User: The target is a four helix bundle protein from Mangrovibacterium: MTTPDQINFRNEMKIRLRTFVLDLLKMTEQIPYSQESKTLKAQLIRSGSSVYANYRAACRARSRNEFFAKLSIVVEEADETEMWLDLLILSEISNNDQTKRLHNESLEILKIMATARKNSN
The starting binder is a nanobody: QVQLVESGGGLVQAGGSLRLSCAASGSTSRIFAMGWYRQAPGKQRDFLAVITNDGIALYADSVKGRFTISRDNAKNTAYLQMNSLKVEDTAVYYCAAKLRGSGGRSYWGQGTQVTVSS

Predicted structure:
């Protein structure tokens, strides 16, 4: 059963994830082109967008088992998103304050989603 | 759960080469990236290279052109070929892996010593 507080949390989380994706797009526009940066941008945007899309799908789940399965995909995509941001910083392809903020946000998102998955099992 | 075991470290003269190996065991099908780091005494652990399971390789600027990361999927093993070694490359070298669905956990090997003498 989904409570009013759970509904409000999920709606706020959808807004947070949308903002995160838009910020990823804005941040990656600043990265100078190279073959390496092109690949990293594509992978990061794909995985980050998938976090948002699959979280929305998880919120439409009709059963606890479906919610857990969809949220497991969210955690996997959040893991990958965190990795690409970490690698942008470590490789110095993009290591400015904006990228570091988004990496920290990806860690918070990952922690939230992993906890939600654990609680739904 | 994965275990990572590094090998191939040792003593080498400056200008020489070494090849490090990192064998993974356990839940290896979940690994989506393997990488190499190093740590000299009193310093922070430094990123060197990473390779994804689909073959994307990235390097720290400090080792580009000298180090090559590769992976043998059949053996669940990552390699770091280190050429033109310098005294500054002396460190403990660590293998790391990231697994899908782990909640951000990285898995680390115990490390292997590389010592480059002049």
């Amino acid at each position: 059963m989904t409570t009013p507080d759970q509904i409000n949390f999920r709606n706020e989380m959808k807004i947070r994830l949308r903002t995160f994706v838009l910020d990823l797009l804005k941040m990656t526009e600043q990265i100078p082109y190279s073959q390496e940066s092109k690949t990293l941008k594509a992978q990061l945007i794909r995985s980050g967008s998938s976090v948002y899309a699959n979280y929305r799908a998880a919120c439409r789940a009709r059963s606890r088992n479906e919610f857990f399965a969809k949220l497991s995909i969210v955690v996997e995509e959040a893991d990958e998103t965190e990795m690409w941001l970490d690698l942008l910083i470590l490789s110095e392809i993009s290591n400015n304050d904006q990228t570091k903020r988004l990496h920290n946000e990806s860690l918070e998102i990952l922690k939230i989603m992993a906890t939600a998955r654990k609680n739904s099992n | 759960q994965v275990q990572l075991v590094e090998s191939g470290g040792g003593l080498v003269q400056a200008g020489g080469s070494l090849r490090l190996s990192c064998a993974a065991s356990g839940s290896t099908s979940r690994i989506f990236a393997m990488g190499w780091y190093r740590q000299a005494p009193g310093k922070q652990r430094d990123f060197l290279a990473v390779i994804t399971n689909d073959g994307i390789a990235l390097y720290a600027d400090s080792v580009k052109g000298r180090f090559t990361i590769s992976r043998d999927n059949a053996k669940n093993t990552a390699y770091l070929q280190m050429n033109s070694l310098k005294v500054e490359d002396t460190a403990v070298y660590y293998c790391a892996a990231k697994l899908r669905g782990s909640g951000g956990r990285s898995y680390w090997g115990q490390g292997t010593q590389v010592t480059v003498s002049s």
Where do they meet?

Model: On a mostly helical target surface, where hydrophobic L40, M83, W84, L87 and L90 lie beside acidic E76, D79, E80, E82 and D86. The nanobody covers the hydrophobic part with CDR1, CDR2 and framework residues, while CDR3 faces the acids. Numbering is sequential along each chain, not by an antibody scheme. All structures and binding outcomes here are computed predictions, not measurements.

User: What happens with I56L in CDR2 and G103S in CDR3?

Model: This mutant is predicted to improve binding and becomes the baseline, the design that further swaps build on. Binder residue 56 shifts from target T39 and Q43 to the more hydrophobic L40. Residue 103 trades a backbone hydrogen bond to target D79 for light contact with D79 and L110. Either swap could be responsible.

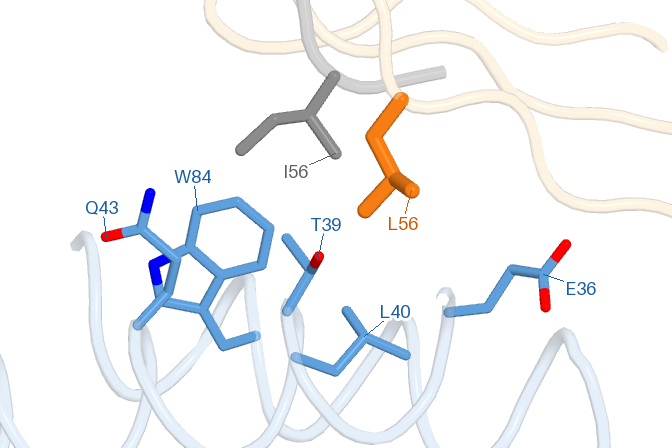
I56L, with the old side chain gray, the new one orange, and target T39, L40 and Q43 among the residues in blue. Dashes in these pictures mark polar contacts in a single prediction; a bond that most other predictions lack is treated as absent in the text.

User: And Y59N in CDR2 with R100K in CDR3?

Model: The pair is predicted to impair binding sharply. The binder's Y59 only brushes target S91, and asparagine makes no lasting contact. Lysine keeps the charge of R100 but loses its salt bridge to target E80, so charge alone seems insufficient to hold that contact.

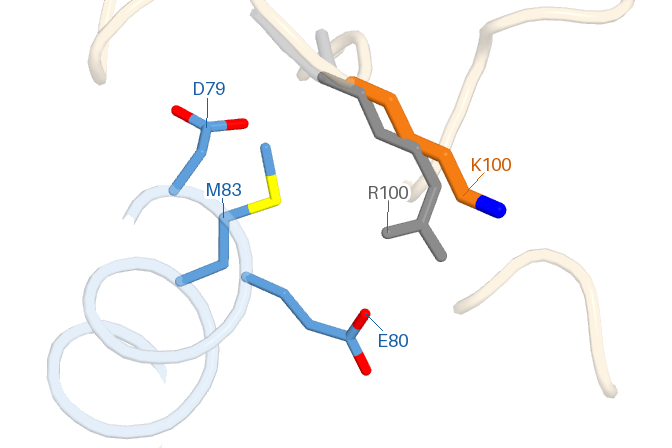
R100K beside target D79, E80 and M83.

User: What about V50I in CDR2 and S102R in CDR3?

Model: Predicted binding is far worse. In the baseline, V50 rests against target L87 and S102 grazes target D79. Both swaps add bulk and may crowd the interface, but the mutant cannot be placed reliably enough to tell.

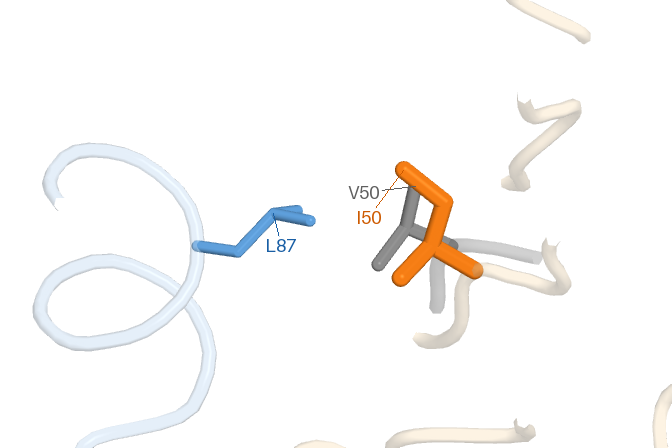
V50I beside target L87.

User: Suppose F32 in CDR1 and L58 in CDR2 shrink, as F32V and L58V?

Model: That is expected to impair binding severely. F32 lies across target M83, W84 and L87, while L58 meets target E36, L40 and S91. Valine is hydrophobic too, but may be too short for either patch. The mutant's own contacts are uncertain.

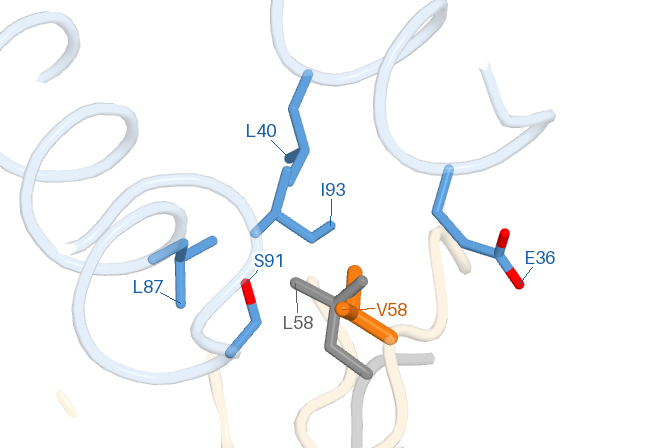
L58V with target E36, L40, L87 and S91.

User: How do L58S, S102R and S103R fare?

Model: Modelled binding falls steeply, leaving no dependable arrangement. Serine removes the leucine that covers target L40, and the arginines replace small residues lightly touching target D79. Positive charge near an acid sounds attractive, but it does not rescue this combination.

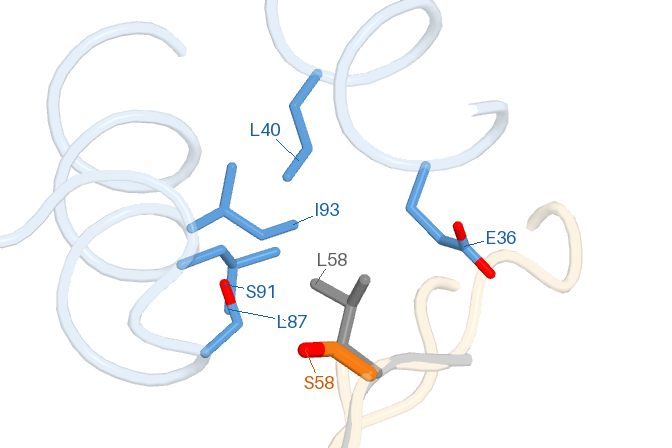
L58S laid onto the baseline's pose, near target E36, L40 and S91.

User: What of T52M in CDR2, with G101Y and S103Y in CDR3?

Model: Together they are predicted to impair binding. Y101 keeps the backbone hydrogen bond to target D79 and adds packing against V75 and D79, while Y103 settles against target L110 and K111. However, binder residue 52 leaves target W84 for L87, L56 loses target L40, and L58 loses target S91. These CDR2 losses may outweigh the gains.

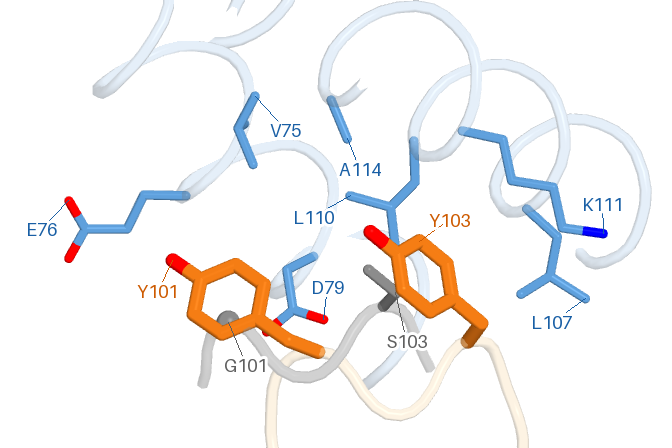
S103Y and G101Y with target V75, D79, L110 and K111.

User: And L56Y with L58I?

Model: A large loss of binding is predicted. Both binder leucines contact target L40 in the baseline. A bulky ring or a side chain that branches nearer the backbone might fit poorly there, though the mutant has no trustworthy structure to show it.

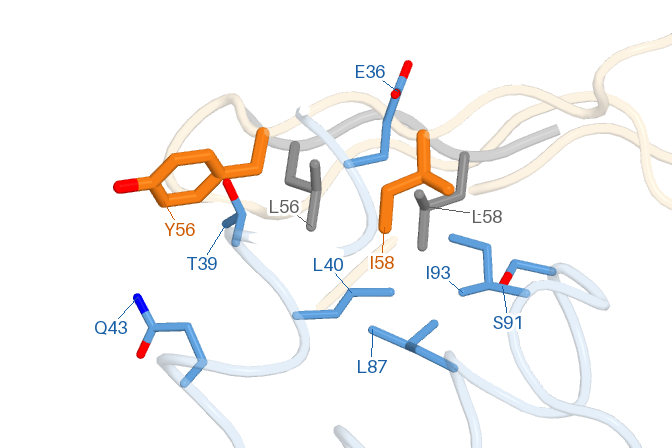
L58I and L56Y near target E36, T39 and L40.

User: What does G101L do alone?

Model: It is predicted to improve binding greatly, and it joins the baseline. Glycine offers only a backbone hydrogen bond to target D79. Leucine keeps that bond and adds packing against target E76 and D79. Acidic side chains have carbon stems, and covering these probably explains the gain.

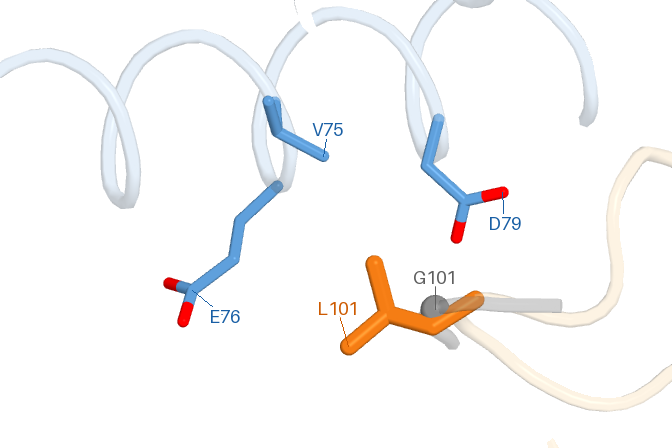
G101L with target V75, E76 and D79.

User: How about R30G in CDR1?

Model: This swap is predicted to impair binding. Neither arginine nor glycine touches the target consistently, so the contacts do not explain the result.

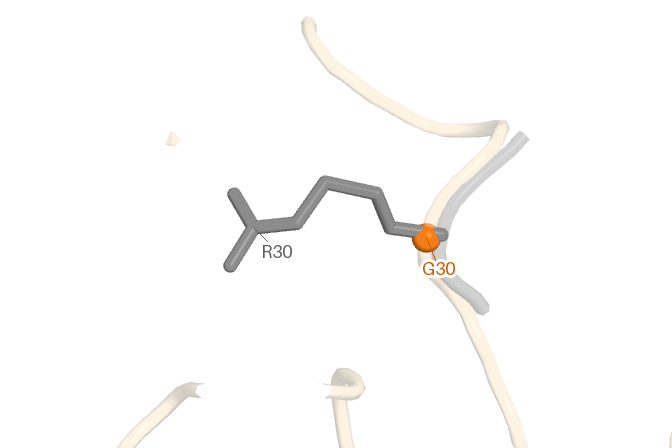
R30G, with no target residue close enough to draw.

User: What if Y59N comes with R100D?

Model: Computed binding is much poorer, with no reliable placement. In the baseline, Y59 skims target S91, while R100 pairs with target E80 and leans on M83. Aspartate could be repelled by this acidic surface, although Y59N may share the blame.

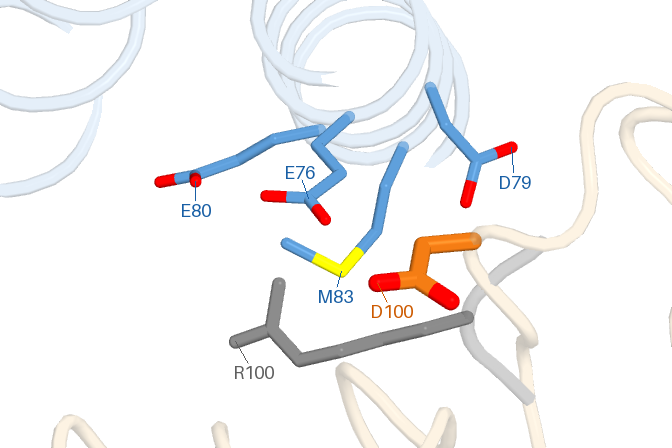
R100D among target E76, D79, E80 and M83.

User: And F32Y, L58I and S102L together?

Model: They are predicted to impair binding strongly. Y32 retains target M83 and forms a hydrogen bond to D86, but gives up W84 and L87. I58 keeps only target L40, and L102 reaches target L110. Neighbouring CDR2 contacts also rearrange. The new contacts apparently cannot repay the lost hydrophobic packing.

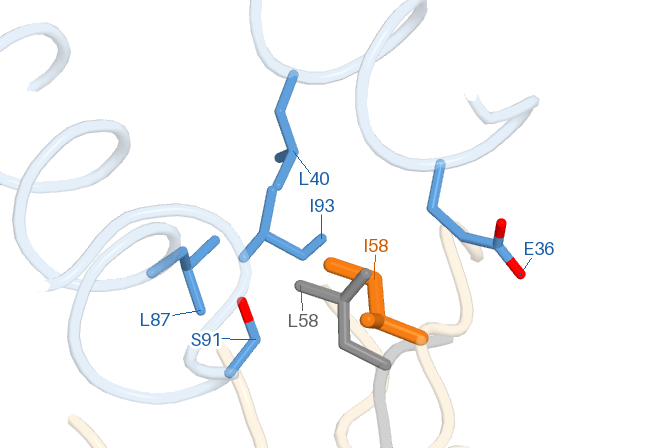
L58I with target E36, L40, L87 and S91.

User: Does Y59F change anything?

Model: Predicted binding stays about the same, so the baseline stands. Removing the hydroxyl costs only a faint contact with target S91, which appears dispensable.

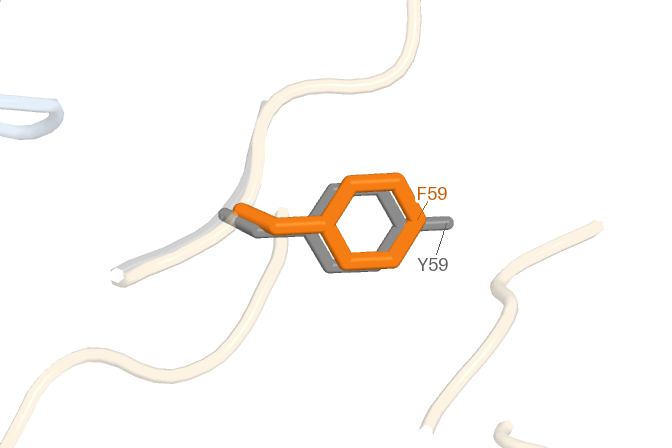
Y59F, with no target residue near enough to show.

User: What about K98H, L99S and S102R, all in CDR3?

Model: This mutant is expected to impair binding badly. The baseline's K98 forms salt bridges with target E82 and D86 and lies against M83, whereas L99 and S102 make only glancing contacts. Histidine is shorter and mostly uncharged, so it would probably lose those bridges, but the mutant's position is unresolved.

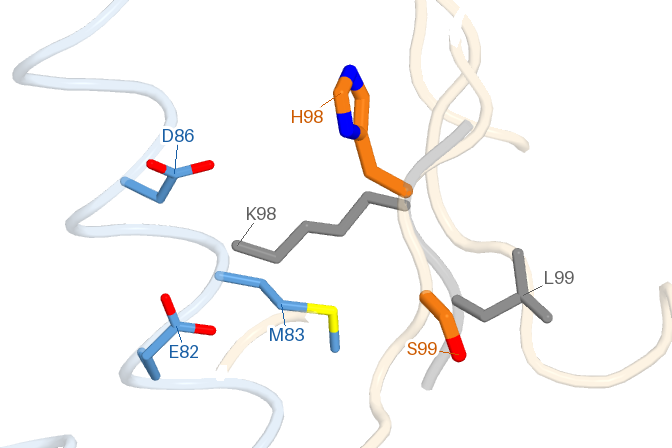
K98H and L99S laid onto the baseline's pose, near target E82, M83 and D86.

User: And R100S by itself?

Model: It is predicted to impair binding. Serine loses arginine's salt bridge to target E80 and its packing on M83, merely brushing D79 and M83. That suggests length, positive charge or both are useful here.

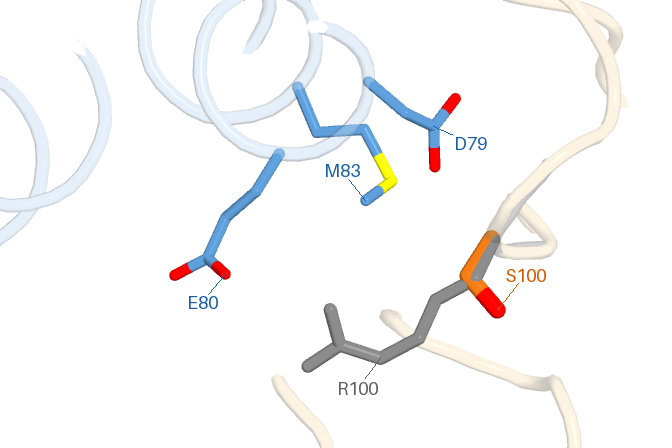
R100S near target D79, E80 and M83.

User: What comes of A33S in CDR1, with Y59F and K98R?

Model: The trio is predicted to improve binding, and all three swaps enter the baseline. Binder residue 33 makes no lasting target contact before or after, and F59 drops the faint touch on target S91. Like lysine, R98 bridges target E82 and D86 and contacts M83. Its broader charged group may engage the acids better, but the partners are unchanged and no swap can take sole credit.

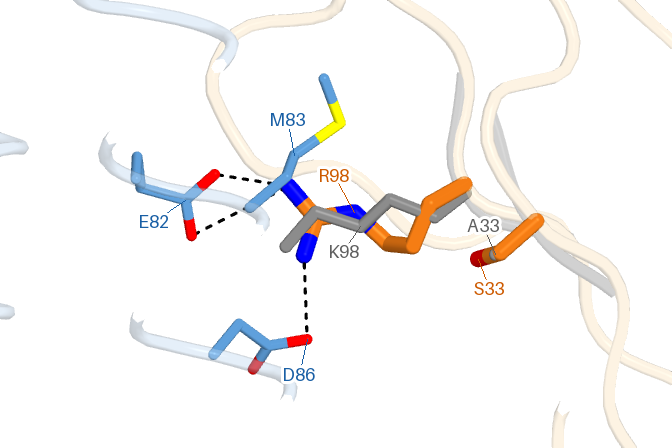
K98R and A33S with target E82, M83 and D86.

User: How do R100L and L101K do?

Model: Binding is predicted to suffer heavily. K101 gains a salt bridge to target E76 and keeps the backbone bond to D79, but loses leucine's packing on V75 and D79. L100 hardly reaches target M83, R98 loses it, and T52 loses target W84. The added charge pair seems a poor trade for that packing.

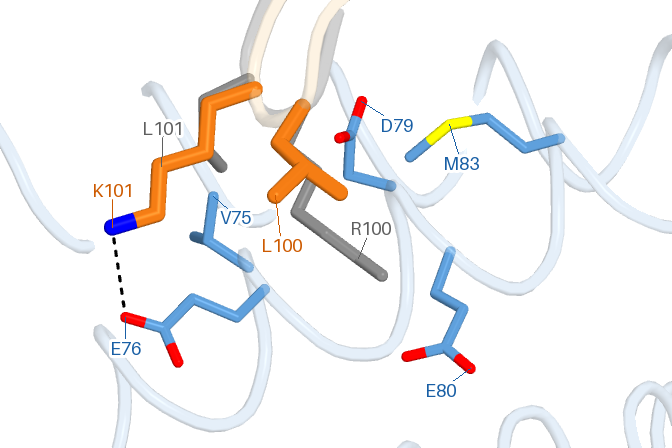
L101K and R100L near target V75, E76, D79 and M83.

User: And V50T with R100Y?

Model: These are predicted to impair binding. Tyrosine preserves the contact with target M83 but lacks arginine's charge, and the more polar threonine loosens valine's contact with target L87. Binder Y37 also loses target L90. Either swap may contribute.

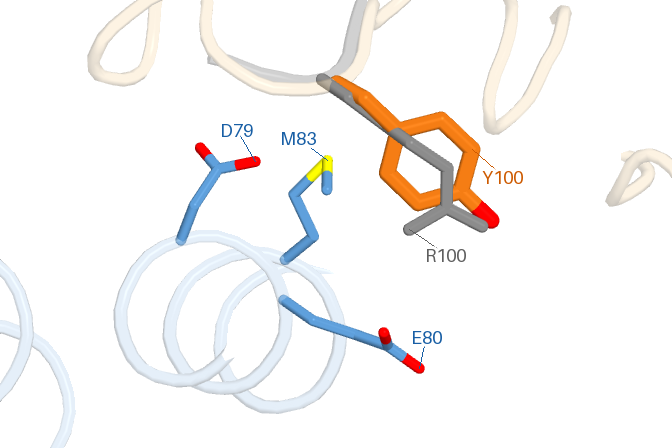
R100Y beside target D79, E80 and M83.

User: What about F32L and T52N?

Model: The prediction is much weaker binding, with no credible arrangement of the complex. Both original residues contact target W84, and F32 also spans target M83 and L87. Losing the flat ring or adding a polar amide could disrupt this patch.

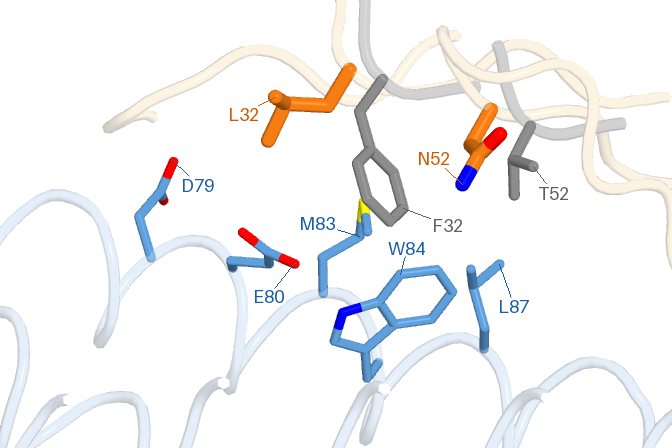
F32L and T52N with target M83, W84 and L87.

User: Which design is best overall?

Model: The baseline carrying A33S, I56L, Y59F, K98R, G101L and G103S, which is predicted to bind far better than the start: QVQLVESGGGLVQAGGSLRLSCAASGSTSRIFSMGWYRQAPGKQRDFLAVITNDGLALFADSVKGRFTISRDNAKNTAYLQMNSLKVEDTAVYYCAARLRLSSGRSYWGQGTQVTVSS

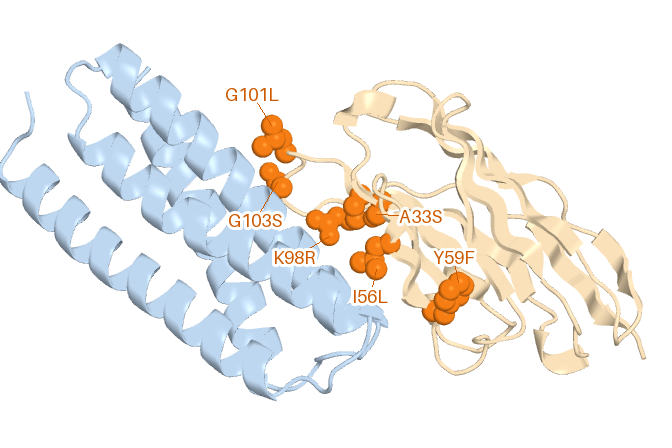
The final complex, with the target pale blue, the binder pale orange and side chains that differ from the start as orange spheres.

User: So what does this target want from a binder?

Model: The predictions favor a closely fitted hydrophobic centre. Binder F32 spans target M83, W84 and L87, flanked by compact V50 and T52. Leucines at binder positions 56 and 58 cover target E36 and L40, and the framework aromatics Y37 and F47 cover target L90.

In CDR3, they favor a long positive side chain at 98 for target E82 and D86, and arginine at 100 against target M83. The clearest single gain is leucine at 101, which ends up against target V75, E76 and D79 while keeping its backbone hydrogen bond.

The predictions argue against R30G and R100S. Mutants that replace binder F32, V50, T52 or L58, enlarge S102 or include Y59N also fare worse, though these swaps always come with others. Above all, they favor preserving the packing over trading it for an extra salt bridge or hydrogen bond.